# Exploring a nanobody against Lactiplantibacillus prophage Lp1 protein 11

The target is prophage Lp1 protein 11, or possibly one domain of it: MTESELIIQRLYDLMRERNLTVNRLATLAGVTQSTVSSFIYRQSVPKVDLLHSLCSALGISVHDFFDFPPYNEVEK

The binder begins as this nanobody: QVQLQESGGGLVQAGGSLRLSCTTSGFYTRPEYVSWFRQAPGEEREFVGAISGDGDSTDYADSVKGRFTISRDNAKNTFYLQMNSLKTEDTAVYYCAAVQVPVDSVRARDEYLYWGQGTQVTVSS

The two are predicted to dock like this:
Amino acid sequence: MTESELIIQRLYDLMRERNLTVNRLATLAGVTQSTVSSFIYRQSVPKVDLLHSLCSALGISVHDFFDFPPYNEVEK
Amino acid sequence: QVQLQESGGGLVQAGGSLRLSCTTSGFYTRPEYVSWFRQAPGEEREFVGAISGDGDSTDYADSVKGRFTISRDNAKNTFYLQMNSLKTEDTAVYYCAAVQVPVDSVRARDEYLYWGQGTQVTVSS
Repeated sequence: MTESELIIQRLYDLMRERNLTVNRLATLAGVTQSTVSSFIYRQSVPKVDLLHSLCSALGISVHDFFDFPPYNEVEK
Repeated sequence: QVQLQESGGGLVQAGGSLRLSCTTSGFYTRPEYVSWFRQAPGEEREFVGAISGDGDSTDYADSVKGRFTISRDNAKNTFYLQMNSLKTEDTAVYYCAAVQVPVDSVRARDEYLYWGQGTQVTVSS
């Protein structure tokens, strides 16, 4: 999986756990719906400021967002 | 990489039938919904119908209800739009679309995160 795929899949998992739509996530994060949907469609990695806003909307820290492999490991 | 690819478009006479296919690949999570939209020249994409990821529920626009049927294959990587009793107003580019998270409305195009490139359907009188 690419970096963008890992991040987008993590975002999907967190949204599904909280029963959040893209629209609701964007509202809570203080961004437009198109801001969220466009980086997903483009398969891009969001900048840290956008990611921080999304994490705040999810009720987690950026640290917690990355608490999954490979980001929570120091190997190789 | 996530891909949706439509096929099966073409020219058909009014009253005829056509079956569109949407082949999906590269999904790590099963879609919550897969849908068909269509776009006539100069128009916005309009909702045609949707099927839930488990296949248990469907929704159709009033303009196609009773004429169009959405289904999917047993392998769950291809789904179909069976179009019967076609009318000239059904002429459009047909797109399949998918989303992997909950939605507020299955009919709203903004809810869908992945789109195919479209297939042309032309209904002649």

The site is mostly helical. The nanobody's CDR1 loop meets target residues Met1, Glu5, Gln9 and Arg16. Its CDR3 loop covers a largely hydrophobic patch around the target's Tyr12, Met15, Leu20 and Ile40. Numbering runs sequentially along each chain and follows no antibody scheme.

Every structure and binding verdict here is computed, not measured. Each trial makes one mutation in the incumbent, the best nanobody so far.

## Asparagine in place of Tyr28

Would asparagine in place of Tyr28 be a step backward? Yes, predicted binding worsens, and tyrosine stays.

This CDR1 tyrosine rests against the target's Met1 and Glu5 and hydrogen-bonds to the latter, whereas asparagine only grazes Met1 and Gln9. Binder Glu32 also loses its salt bridge to target Arg16, and binder Gln100 its hydrogen bond to target Tyr12. New packing between binder Tyr114 and that ring apparently cannot compensate.

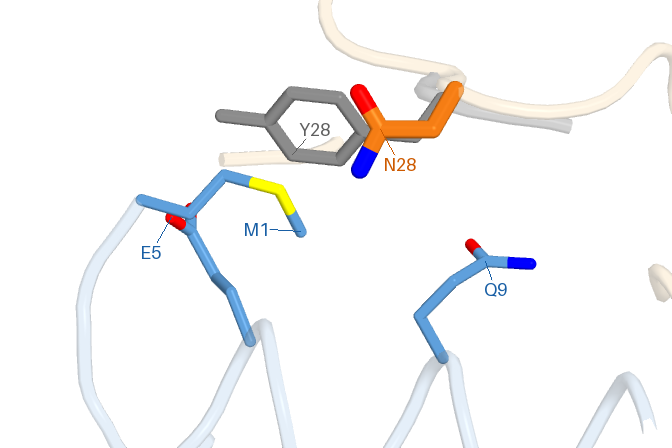
Asparagine (orange) in place of Tyr28 (gray), with target Met1, Glu5 and Gln9 (blue). Only one of the repeated predictions is pictured each time, with dashes for its possible hydrogen bonds; the text counts only contacts that most of the models share.

## Asparagine in place of Pro102

Is it true that asparagine in place of Pro102 strengthens predicted binding? No, it weakens it, so proline remains.

From CDR3, proline nestles against the target's Arg16, Asn19 and Leu20. The variant cannot be placed reliably, so its contacts are unknown. Proline's ring may supply both a nonpolar surface and a useful backbone constraint.

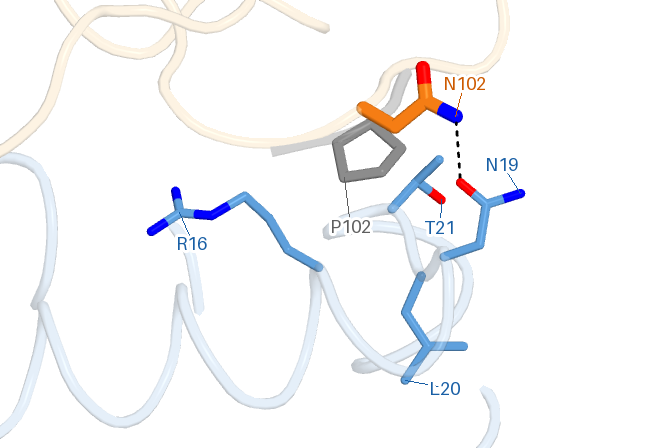
Asparagine in place of Pro102, with target Arg16, Asn19, Leu20 and Thr21.

## Glycine in place of Thr29

How does glycine in place of Thr29 compare with the incumbent? It probably underperforms and is dropped.

Threonine hydrogen-bonds to target Gln9, while glycine makes no lasting contact. Elsewhere in CDR1, Tyr28 lets go of target Glu5, and Glu32 loses its salt bridge, suggesting that flexible glycine unsettles the loop.

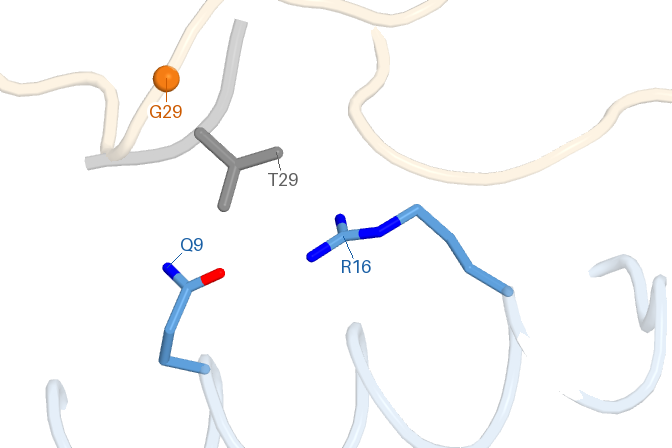
Glycine in place of Thr29, with target Gln9 and Arg16.

## Alanine in place of Val101

Would alanine in place of Val101 set the binder back? Yes, predicted binding worsens sharply, and valine is kept.

This CDR3 valine sits against the target's Tyr12 and Met15. With alanine, no dependable binding arrangement emerges. A lone methyl group is probably too small to cover those hydrophobic side chains.

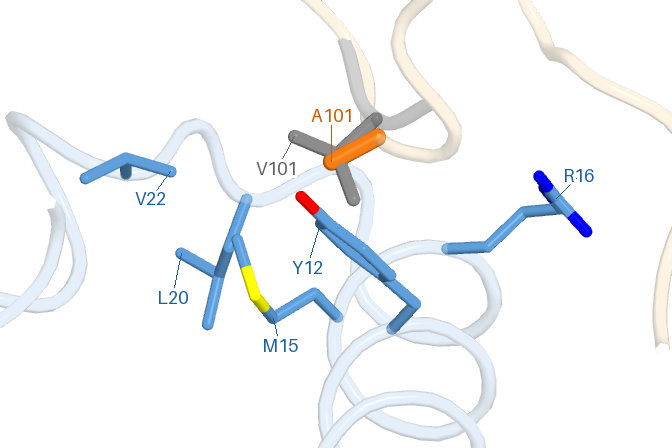
Alanine in place of Val101, with target Tyr12, Met15, Arg16, Leu20 and Val22.

## Phenylalanine in place of Gln100

True or false: phenylalanine in place of Gln100 strengthens modelled binding? False; it becomes far weaker, and glutamine stays.

In CDR3, glutamine lies against target Tyr12, hydrogen-bonds to it, and has a backbone hydrogen bond with target Arg16. The variant's placement is uncertain, but a rigid ring may fit poorly where a slender polar chain sat.

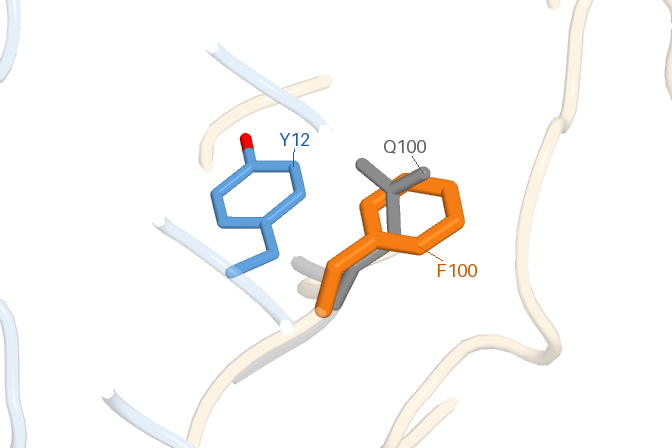
Phenylalanine in place of Gln100, with target Tyr12.

## Valine in place of Tyr114

Would valine in place of Tyr114 be a step backward? No, it is a predicted step forward, and this design becomes the incumbent.

The CDR3 tyrosine hydrogen-bonds to target Tyr12 and leans on target Ile40. Valine has no consistent contact, and binder Gln100 loses its hydrogen bond to Tyr12 as well. These losses do not explain the gain.

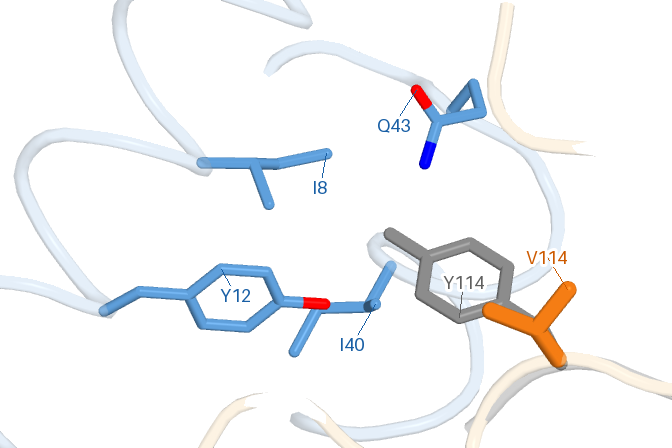
Valine in place of Tyr114, with target Ile8, Tyr12, Ile40 and Gln43.

## Leucine in place of Gln100

How does leucine in place of Gln100 fare against the incumbent? It is predicted to fall far short and is discarded.

Glutamine still packs against target Tyr12 and keeps the backbone bond with target Arg16, while the leucine variant finds no convincing position. With both hydrophobic replacements faring badly, glutamine's polarity or unbranched shape seems to matter.

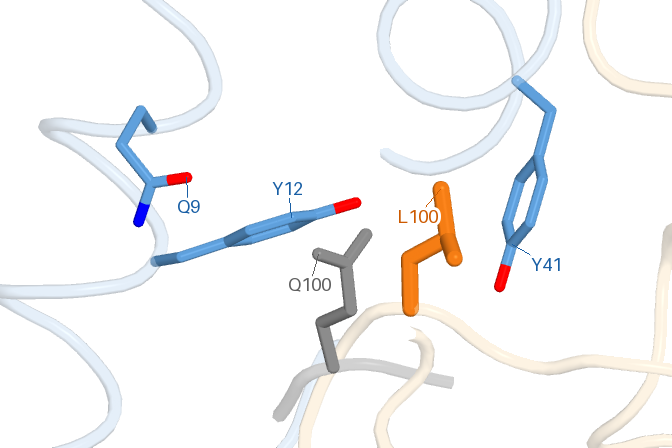
Leucine in place of Gln100, with target Gln9, Tyr12 and Tyr41.

## Serine in place of Asp104

Is it true that serine in place of Asp104 strengthens computed binding? No, it weakens it greatly, so aspartate remains.

In the incumbent, this CDR3 aspartate touches and hydrogen-bonds to Thr21 in a target loop. The variant yields no trustworthy complex. Serine, shorter and uncharged, may be a poorer partner for that threonine.

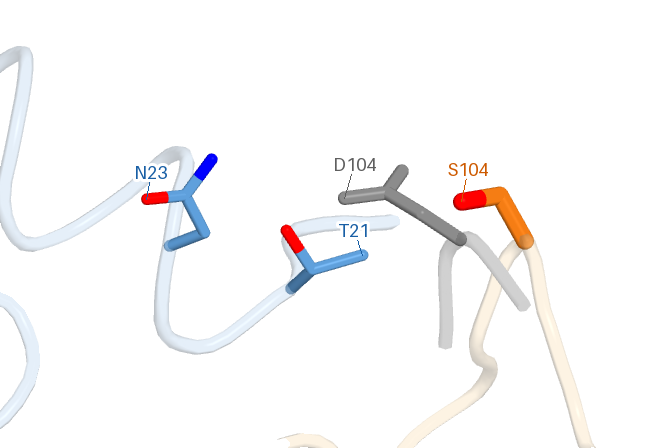
Serine in place of Asp104, laid onto the earlier design's pose, with target Thr21 and Asn23.

## Aspartate in place of Glu32

How does aspartate in place of Glu32 measure up? It probably trails the incumbent, and glutamate is retained.

This CDR1 glutamate now only brushes target Arg16, and aspartate does the same. The mutation keeps the negative charge and removes one methylene group, but the contacts leave the decline unexplained.

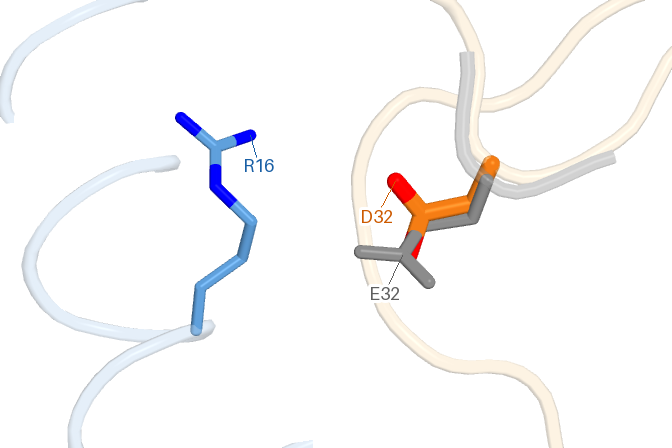
Aspartate in place of Glu32, with target Arg16.

## Threonine in place of Tyr28

Would threonine in place of Tyr28 set the binder back? No, predicted binding improves, and Thr28 joins Val114 in the incumbent.

Tyrosine lies against the target's Met1 and Glu5. Threonine gives up Glu5, keeps Met1 and adds a hydrogen bond to target Gln9. Its methyl and hydroxyl groups plausibly suit this pairing of nonpolar and polar neighbours, which asparagine only skimmed in the starting background.

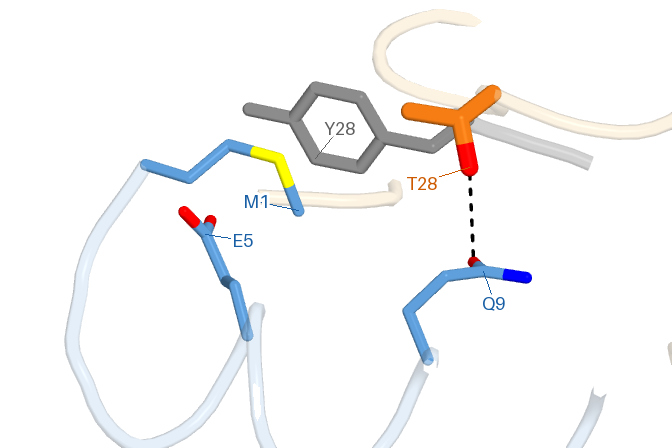
Threonine in place of Tyr28, with target Met1, Glu5 and Gln9.

## Valine in place of Leu113

True or false: valine in place of Leu113 strengthens predicted binding? False; it gets much weaker, and leucine stays.

This CDR3 leucine spans the target's Tyr12, Ser37 and Ile40, of which valine reaches only Ile40. The shorter side chain may shift the whole interface: binder Gln1 loses a backbone hydrogen bond with target Glu5, binder Pro102 leaves target Leu20, and binder Asp104 loses its hydrogen bond to target Thr21.

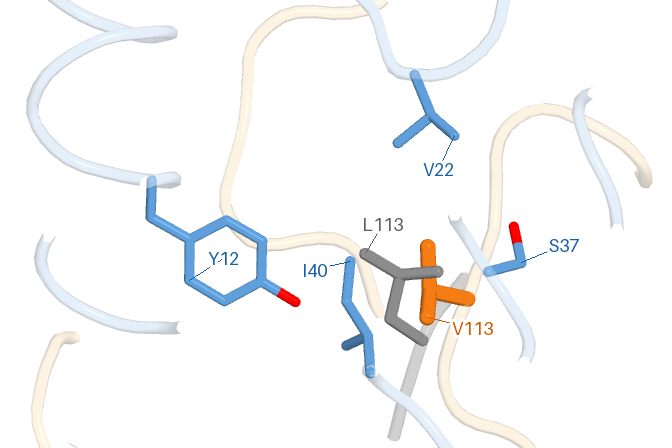
Valine in place of Leu113, with target Tyr12, Val22, Ser37 and Ile40.

## Glycine in place of Thr29, beside Thr28

How does glycine in place of Thr29 fare now that its neighbour has changed? It probably underperforms the incumbent again and is set aside.

Binder Thr29 now rests on target Arg16, a contact that glycine forfeits. Binder Thr28 gains packing against target Gln9, seemingly too little to offset a missing side chain or a looser loop.

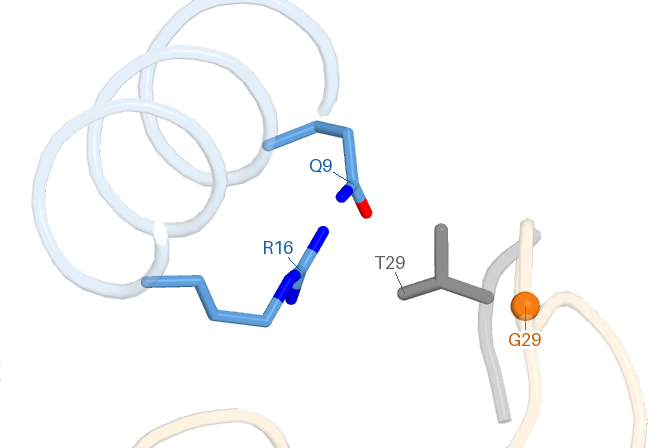
Glycine in place of Thr29, with target Gln9 and Arg16.

## Histidine in place of Asp104

Would histidine in place of Asp104 be a step backward? Yes, a large one in predicted binding, so the incumbent stands.

Aspartate packs and hydrogen-bonds at target Thr21, whereas the histidine variant cannot be positioned with confidence. Bulk may contribute, but histidine also lacks the negative charge, as serine does.

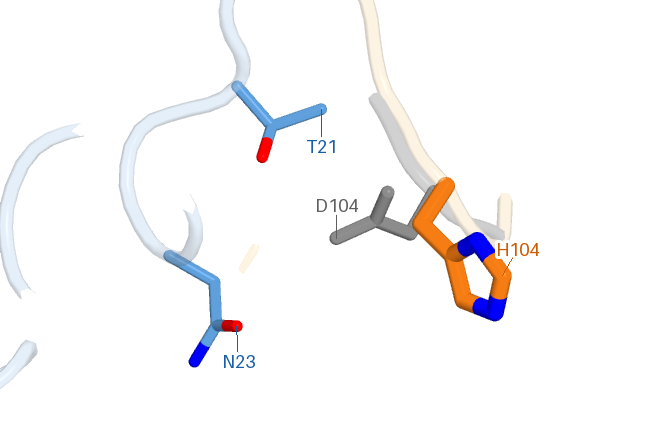
Histidine in place of Asp104, with target Thr21 and Asn23.

## Asparagine in place of Asp104

Is it true that asparagine in place of Asp104 strengthens modelled binding? No, it falls steeply, and aspartate is kept.

Although nearly the same shape, asparagine loses the hydrogen bond and scarcely meets target Thr21. Together, the three replacements suggest that the carboxylate itself matters, perhaps as a strong hydrogen-bond acceptor.

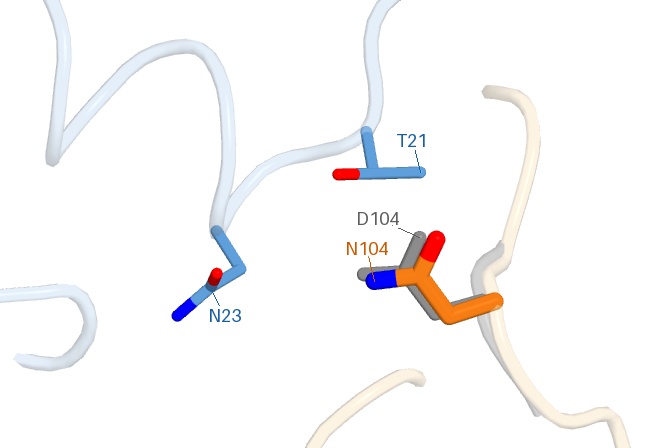
Asparagine in place of Asp104, with target Thr21 and Asn23.

## Methionine in place of Leu113

How does methionine in place of Leu113 compare with the incumbent? It probably does worse, so leucine remains.

Methionine preserves leucine's contacts with target Ser37 and Ile40 but misses Tyr12. Valine loses Ser37 too and suffers more, suggesting that this patch calls for both leucine's reach and its branched tip.

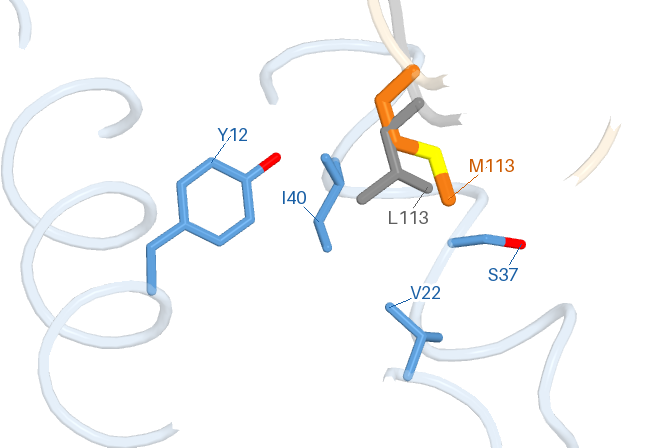
Methionine in place of Leu113, with target Tyr12, Val22, Ser37 and Ile40.

## Glutamate in place of Pro102

Would glutamate in place of Pro102 set the binder back? Yes, predicted binding is far worse, and proline stays.

Proline's packing against the target's Arg16, Asn19 and Leu20 gives way to glancing contact with Leu20 and Thr21, and no salt bridge to Arg16 appears. As with asparagine, losing the compact, rigid ring is a likely cause.

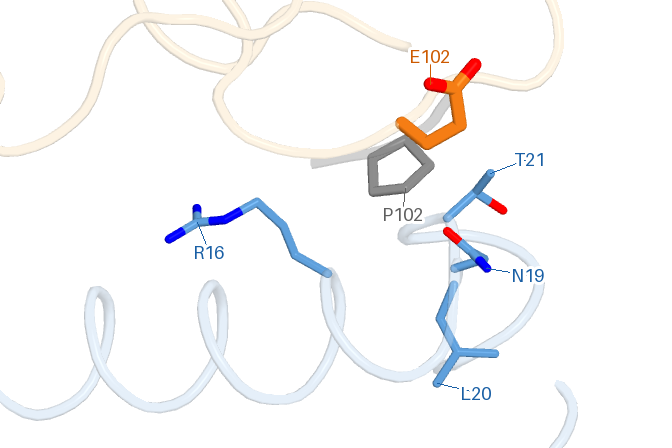
Glutamate in place of Pro102, with target Arg16, Asn19, Leu20 and Thr21.

## The resulting nanobody

The best design carries threonine in place of Tyr28 and valine in place of Tyr114. Its interface is confidently modelled, and it is predicted to bind far better than the starting nanobody.

Its sequence is: QVQLQESGGGLVQAGGSLRLSCTTSGFTTRPEYVSWFRQAPGEEREFVGAISGDGDSTDYADSVKGRFTISRDNAKNTFYLQMNSLKTEDTAVYYCAAVQVPVDSVRARDEYLVWGQGTQVTVSS

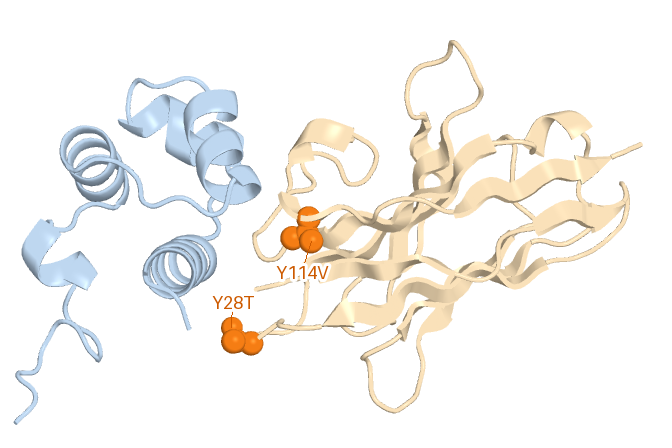
The whole final complex, with the target pale blue, the binder pale orange and the side chains that differ from the start as orange spheres.

## What this target wants from a binder

The predictions favor an interface carried by CDR3. They prefer a slim, polar Gln100 against target Tyr12, a hydrophobic Val101 over target Tyr12 and Met15, and a rigid Pro102 against target Arg16, Asn19 and Leu20. They also favor the carboxylate of binder Asp104 at target Thr21, and binder Leu113 bridging target Tyr12, Ser37 and Ile40.

In CDR1, they favor threonine at position 28, serving target Met1 and Gln9, and at position 29, against target Arg16. Glutamate at binder position 32 and valine at 114 are preferred for reasons the contacts do not reveal.

Judging by the mutations tried, the predictions discourage glycine at binder position 29, large hydrophobic groups at 100, a smaller side chain at 101, flexible polar residues at 102, loss of the charge at 104, and a shorter or unbranched side chain at 113.